# Reading a minibinder interface with a DUF7344 protein

A leucine on a helix, greasy among largely polar neighbours, marks this site on a DUF7344 domain-containing protein from Natrialbaceae. Beside the helix lies a loop bearing both an aspartate and an arginine.

Target: MNAESLDVVYGLLSEARRRYVLYYFLDNEHANIDGLSLQIAAWERDLTVDAVSEDHKQTVMLSLIHSHLPKLADHRLVEYDDRTGDVIADDEFDDIRSTVSRARTDDEQVEVTGDSKESFLYSEPLARSANNDQSD

Starting binder, a helical chain of 69 residues: SNRQDVLNFFREMAVKALRILKENGIEDKRIAKQHVHHVVLGEAKKKFKDFTDEELFDMAEEFVEEELN

A model of the two together, with the target as the first chain:
Amino acid sequence: MNAESLDVVYGLLSEARRRYVLYYFLDNEHANIDGLSLQIAAWERDLTVDAVSEDHKQTVMLSLIHSHLPKLADHRLVEYDDRTGDVIADDEFDDIRSTVSRARTDDEQVEVTGDSKESFLYSEPLARSANNDQSD
Amino acid sequence: SNRQDVLNFFREMAVKALRILKENGIEDKRIAKQHVHHVVLGEAKKKFKDFTDEELFDMAEEFVEEELN
Repeated sequence: MNAESLDVVYGLLSEARRRYVLYYFLDNEHANIDGLSLQIAAWERDLTVDAVSEDHKQTVMLSLIHSHLPKLADHRLVEYDDRTGDVIADDEFDDIRSTVSRARTDDEQVEVTGDSKESFLYSEPLARSANNDQSD
Repeated sequence: SNRQDVLNFFREMAVKALRILKENGIEDKRIAKQHVHHVVLGEAKKKFKDFTDEELFDMAEEFVEEELN
């Protein structure tokens, strides 16, 4: 941790939807806001993406546009292009990656009891590759 | 599919997007335009595979400017 204070990092992590954005980027380098909103809505209610209501997805999308993506972008954790809706991890993300990873583990313990090795926060493919589909 | 089919679909998708904005008390036109744009574009990409993403983007941008101003 160097460019961001610990207080700032934990402040950013205090909102579940900001955490879910950052969790997405533990395993992915790019998202579009439509797919990102769908995935976060699924995680919030422990649903598969095909079970998410359009109302819920759009409510998540609106909060990302209005609040969370601008705030994460201000700290250079993501780049958000508000014309295209594209989001990518930015320069400061790697500095907090281990803290974000620990937060994801802690969130999974609150949501899931038992012996599941698979992260329930894994991503659906958005166009291409690279979901983490399970842990060891 | 043709341009008018895409525009009609945008209108259908925009109805719900506008309701969500109203329910959340969003009055900022810039935020509203972003939201509607991303909703209609995201749905159109799934439905209109015979248009490129850039064509659909340009049509959505024009739609939002004409219908929300």

Every structure and every effect on binding described here is computed, not measured. Each trial makes one edit to the binder and is compared with the incumbent, the best design so far.

## Trial 1: E61Q

Binder Glu61, on helix 3, forms a salt bridge with target Arg83. What does E61Q do?

Prediction: Predicted affinity decreases. Gln61 makes no lasting target contact. The lost charge pair may contribute, though the cost could also depend on what replaces it.

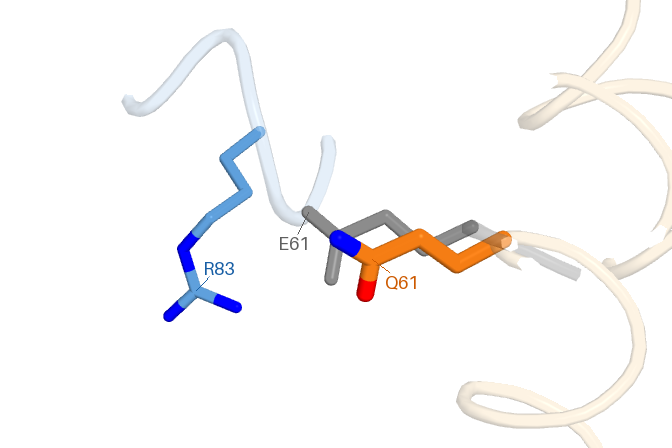
E61Q beside target Arg83, with the old side chain gray, the new one orange and target residues blue. Dashes in these pictures mark polar contacts in a single prediction; only those that persist from model to model count as bonds in the text.

## Trial 2: H35N

Binder His35, on helix 2, hydrogen-bonds to target Gln58 and rests against Gln58, Met61 and Leu62. How does H35N fare?

Prediction: The modelled interaction gets much weaker. Asn35 keeps the hydrogen bond but loses Met61. Elsewhere, binder Arg30 parts from target Asp82 and binder His38 from Ile65, while the binder's Ala17 backbone bonds to Gln58. Asparagine probably covers too little of this hydrophobic patch.

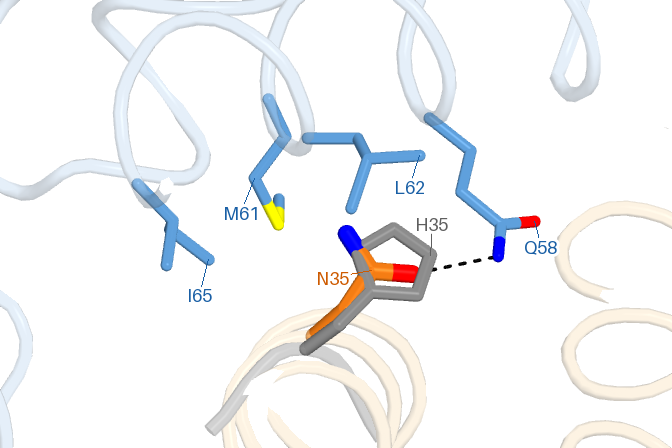
H35N with target Gln58, Met61, Leu62 and Ile65.

## Trial 3: E61R

E61R reverses the charge that pairs with target Arg83. What follows?

Prediction: The edit underperforms in silico. Arg61 finds no stable partner, plausibly because the two arginines repel.

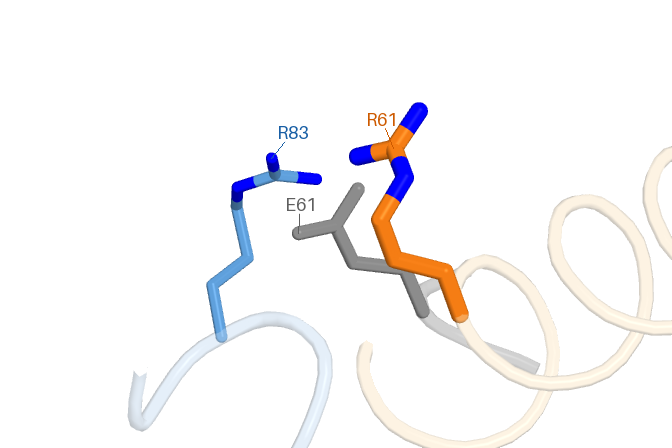
E61R beside target Arg83.

## Trial 4: H35F

H35F replaces the histidine that bonds to target Gln58 and touches Met61 and Leu62. What does a nonpolar ring do here?

Prediction: Predicted binding is improved, and H35F joins the incumbent. Phe35 gives up the hydrogen bond but touches the same residues and reaches target Ile65. The Arg30 and His38 contacts lost with H35N go here too, which suggests that hydrophobic coverage is what separates the two edits.

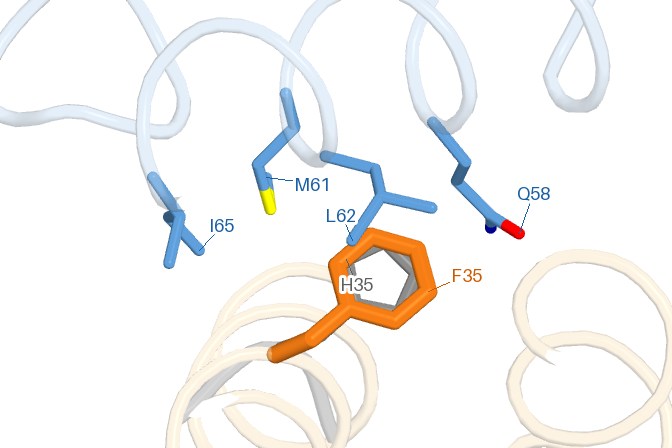
H35F with target Gln58, Met61, Leu62 and Ile65.

## Trial 5: I20V

Binder Ile20, on helix 1, leans on target Gln58. What happens when I20V trims it by one carbon?

Prediction: Predicted affinity decreases sharply. The binder shifts, bringing its Val20 and Ala17 onto target Leu62 and its Met13 and Lys16 to Gln58, while its Leu21, Asn24 and Ile26 leave Leu62. The longer side chain may hold helix 1 in register.

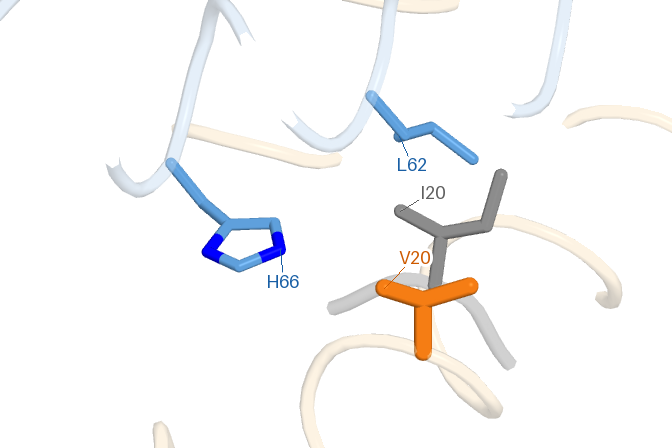
I20V with target Leu62 and His66, the old binder laid onto the new pose.

## Trial 6: I20M

I20M offers target Gln58 a longer, unbranched neighbour in place of isoleucine. How does it compare?

Prediction: The edit is predicted to be tolerated, without gain, so Ile20 stays. Met20 touches Gln58 and also target Thr59. Sufficient size seems to matter more than branching.

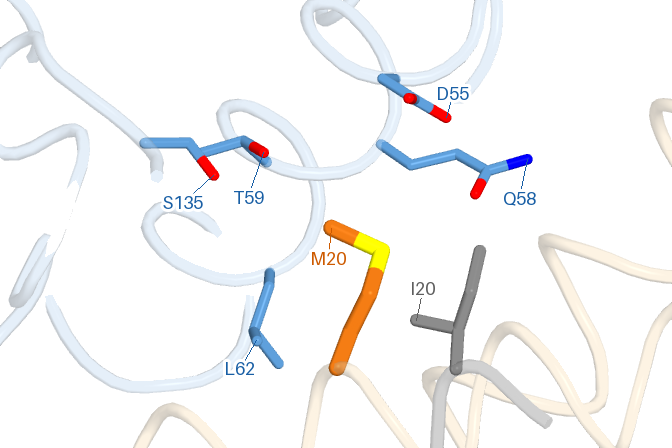
I20M with target Asp55, Gln58, Thr59 and Leu62.

## Trial 7: F57N

Binder Phe57, on helix 3, lies against Arg83 and Thr84 of the target loop. What is the effect of F57N?

Prediction: Predicted binding is reduced. Asn57 only grazes the loop, and binder His38 leaves Thr84 and replaces binder Gln34 in bonding to target Tyr80. The small amide probably cannot supply the ring's packing surface.

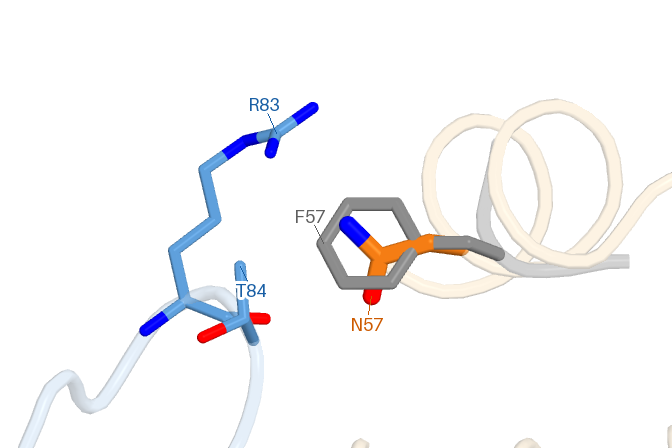
F57N beside target Arg83 and Thr84.

## Trial 8: Q34K

Binder Gln34, on helix 2, hydrogen-bonds to target Tyr80 and touches Ile65 and Asp82. What does Q34K bring?

Prediction: Predicted binding is essentially unchanged, and Gln34 stays. Lys34 and binder Arg30 both form salt bridges with Asp82, but position 34 loses Tyr80 and Ile65. Gains and losses may cancel.

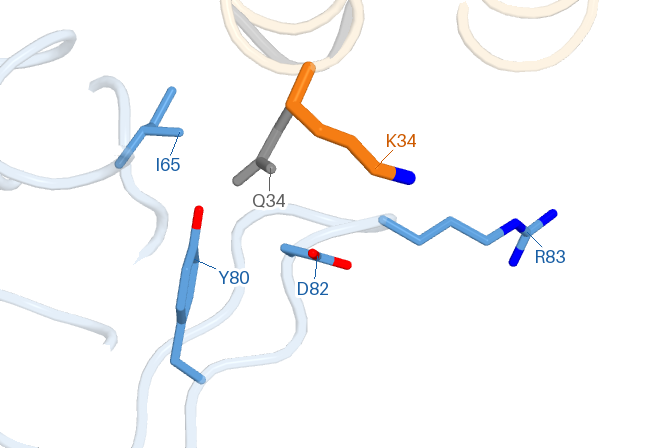
Q34K with target Ile65, Tyr80, Asp82 and Arg83.

## Trial 9: F57D

F57D swaps the ring against target Arg83 and Thr84 for an acid. How does the design respond?

Prediction: The edit is predicted to be severely damaging. Asp57 makes no sustained contact, even with the arginine. Binder Arg30 regains target Asp82, but binder His38 loses its hold on the loop and Phe35 leaves target Ile65. An opposite charge apparently cannot replace packing here.

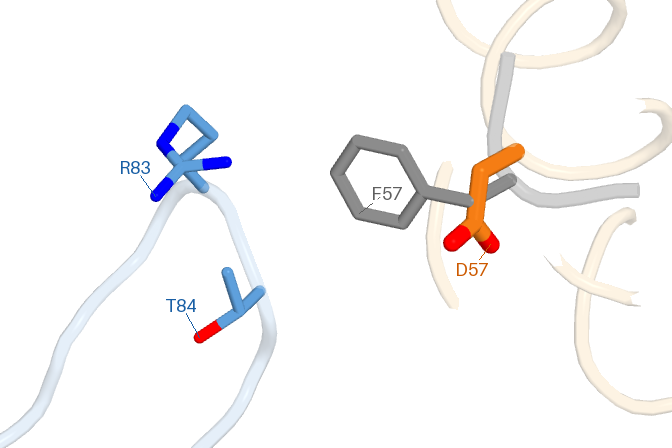
F57D beside target Arg83 and Thr84.

## Trial 10: K46I

In the incumbent, Lys46 on helix 2 pairs with target Glu54 and sits near target Lys57. What if K46I removes its charge?

Prediction: The modelled interaction stays about level, so Lys46 remains. Ile46 has no persistent target contact. Removing an attraction and a repulsion together may be an even trade.

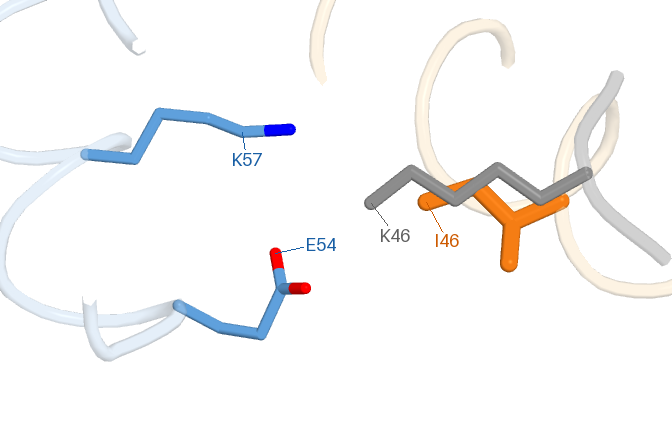
K46I near target Glu54 and Lys57.

## Trial 11: E43F

Binder Glu43, on helix 2, forms a salt bridge with target Lys57 close to target Glu54. How does E43F fare?

Prediction: It roughly matches the incumbent in silico and is not kept. Phe43 rests on Glu54, and this packing, with relief from repulsion, may offset the lost bridge.

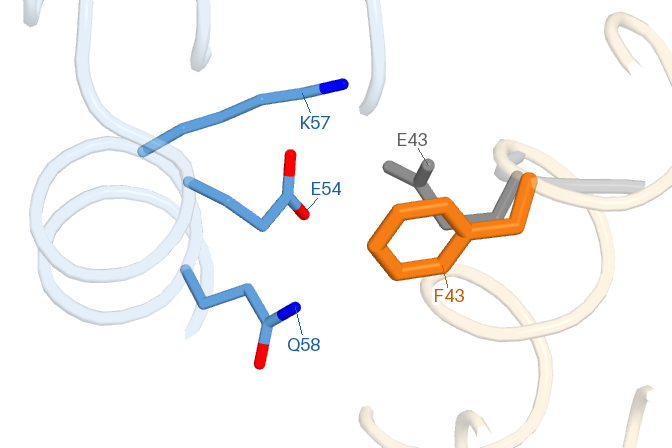
E43F near target Glu54, Lys57 and Gln58.

## Trial 12: A17V

Binder Ala17, on helix 1, has no regular contact with the target. What does enlarging it with A17V do?

Prediction: Predicted binding is greatly reduced. Val17 merely brushes target Gln58, and the contacts do not explain the loss. Crowding within the binder is one possibility.

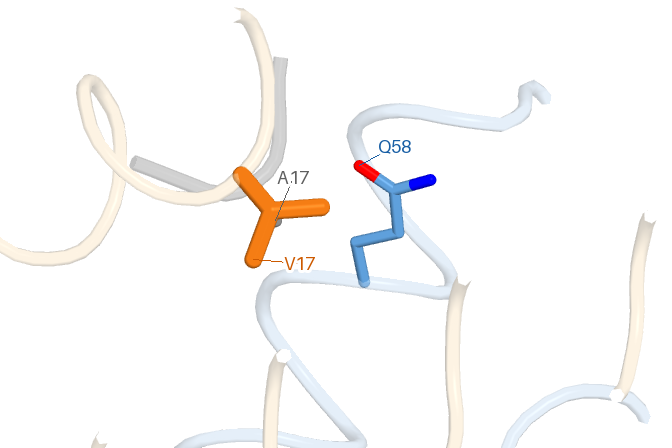
A17V near target Gln58.

## Trial 13: F57Y

F57Y adds a hydroxyl to the ring lying on target Arg83 and Thr84. What results?

Prediction: The modelled interaction gets weaker. Tyr57 touches Arg83 and hydrogen-bonds to its side chain and backbone, but loses Thr84. The hydroxyl may cost more in fit or lost hydration than its bonds repay.

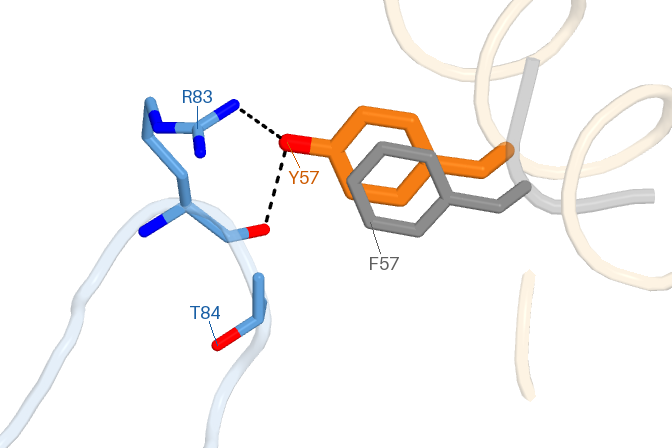
F57Y beside target Arg83 and Thr84.

## Trial 14: K46E

K46E reverses the charge of the lysine paired with target Glu54 and close to Lys57. What follows?

Prediction: The edit underperforms badly in silico. Glu46 finds no lasting partner. Binder Ile20 moves from target Gln58 to Leu62, which binder Asn24 and Ile26 leave. Since isoleucine is tolerated, repulsion from Glu54 is a likelier cause than the missing salt bridge.

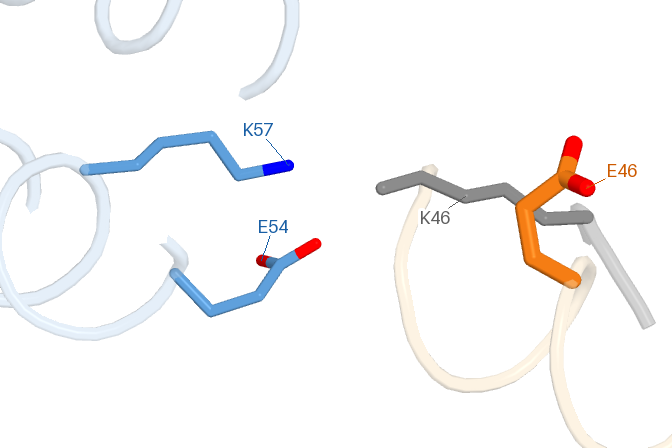
K46E near target Glu54 and Lys57.

## Trial 15: E61I

E61I makes the salt-bridge partner of target Arg83 nonpolar. How does it compare?

Prediction: Predicted affinity holds about steady, and Glu61 stays. Ile61 has no stable target contact and binder Phe57 leaves Thr84, but binder His37 gains a hydrogen bond to the Arg83 backbone. That bond may compensate, and the salt bridge appears not to be essential.

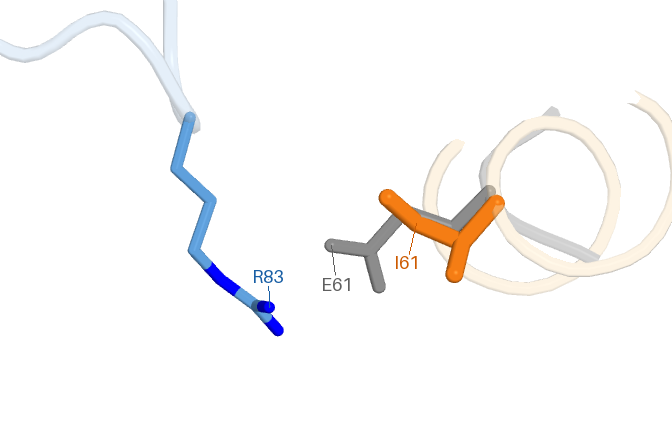
E61I beside target Arg83.

## Trial 16: H37F

Binder His37, on helix 2, only skims target Arg83. What does H37F do?

Prediction: The edit is predicted to be advantageous and joins the incumbent. Phe37 still only skims Arg83, and binder Phe57 loses target Thr84, so the contacts do not account for the gain.

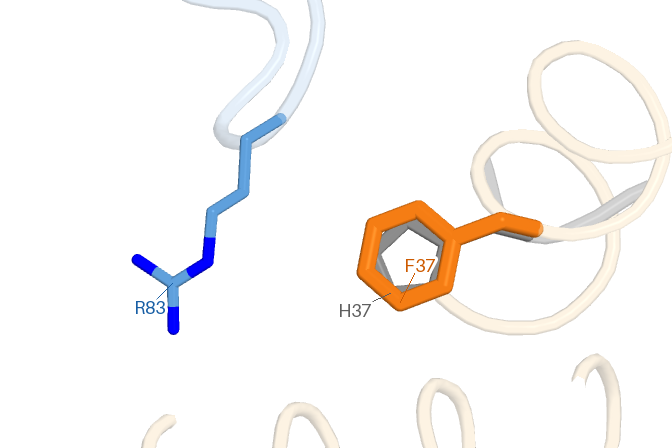
H37F beside target Arg83.

## What the target wants

The best design carries H35F and H37F and far outperforms the starting binder in silico, with a confidently modelled interface.

Final binder: SNRQDVLNFFREMAVKALRILKENGIEDKRIAKQFVFHVVLGEAKKKFKDFTDEELFDMAEEFVEEELN

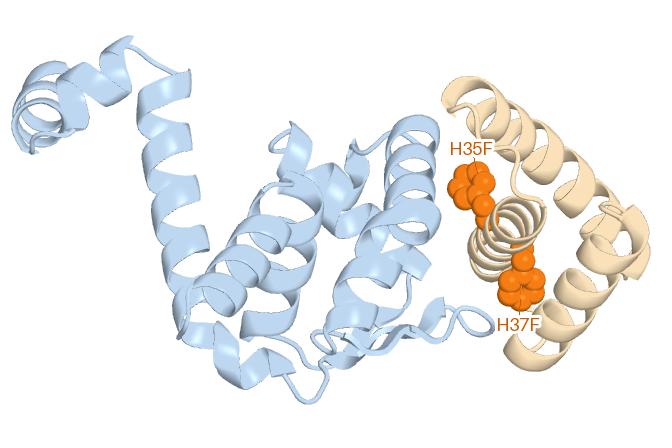
The final complex, target pale blue and binder pale orange, with the H35F and H37F side chains as orange spheres.

The predictions favor hydrophobic cover for the target helix. Binder Phe35 lies across target Gln58, Met61, Leu62 and Ile65, flanked by binder Leu21, Asn24, Ile26, Ile31 and Val39. On helix 1, they favor isoleucine or methionine at position 20 and alanine over valine at 17.

Around the target loop, they favor phenylalanine at binder positions 37 and 57, while binder Gln34 and His38 supply hydrogen bonds to target Tyr80 and the Asp82 backbone. Lysine is tolerated at 34, and the charges at 43, 46 and 61 can each give way to the nonpolar residue tried there.

The predictions argue against smaller side chains at binder positions 20 and 35, polar groups at 57, an acid at 46, and glutamine or arginine at 61.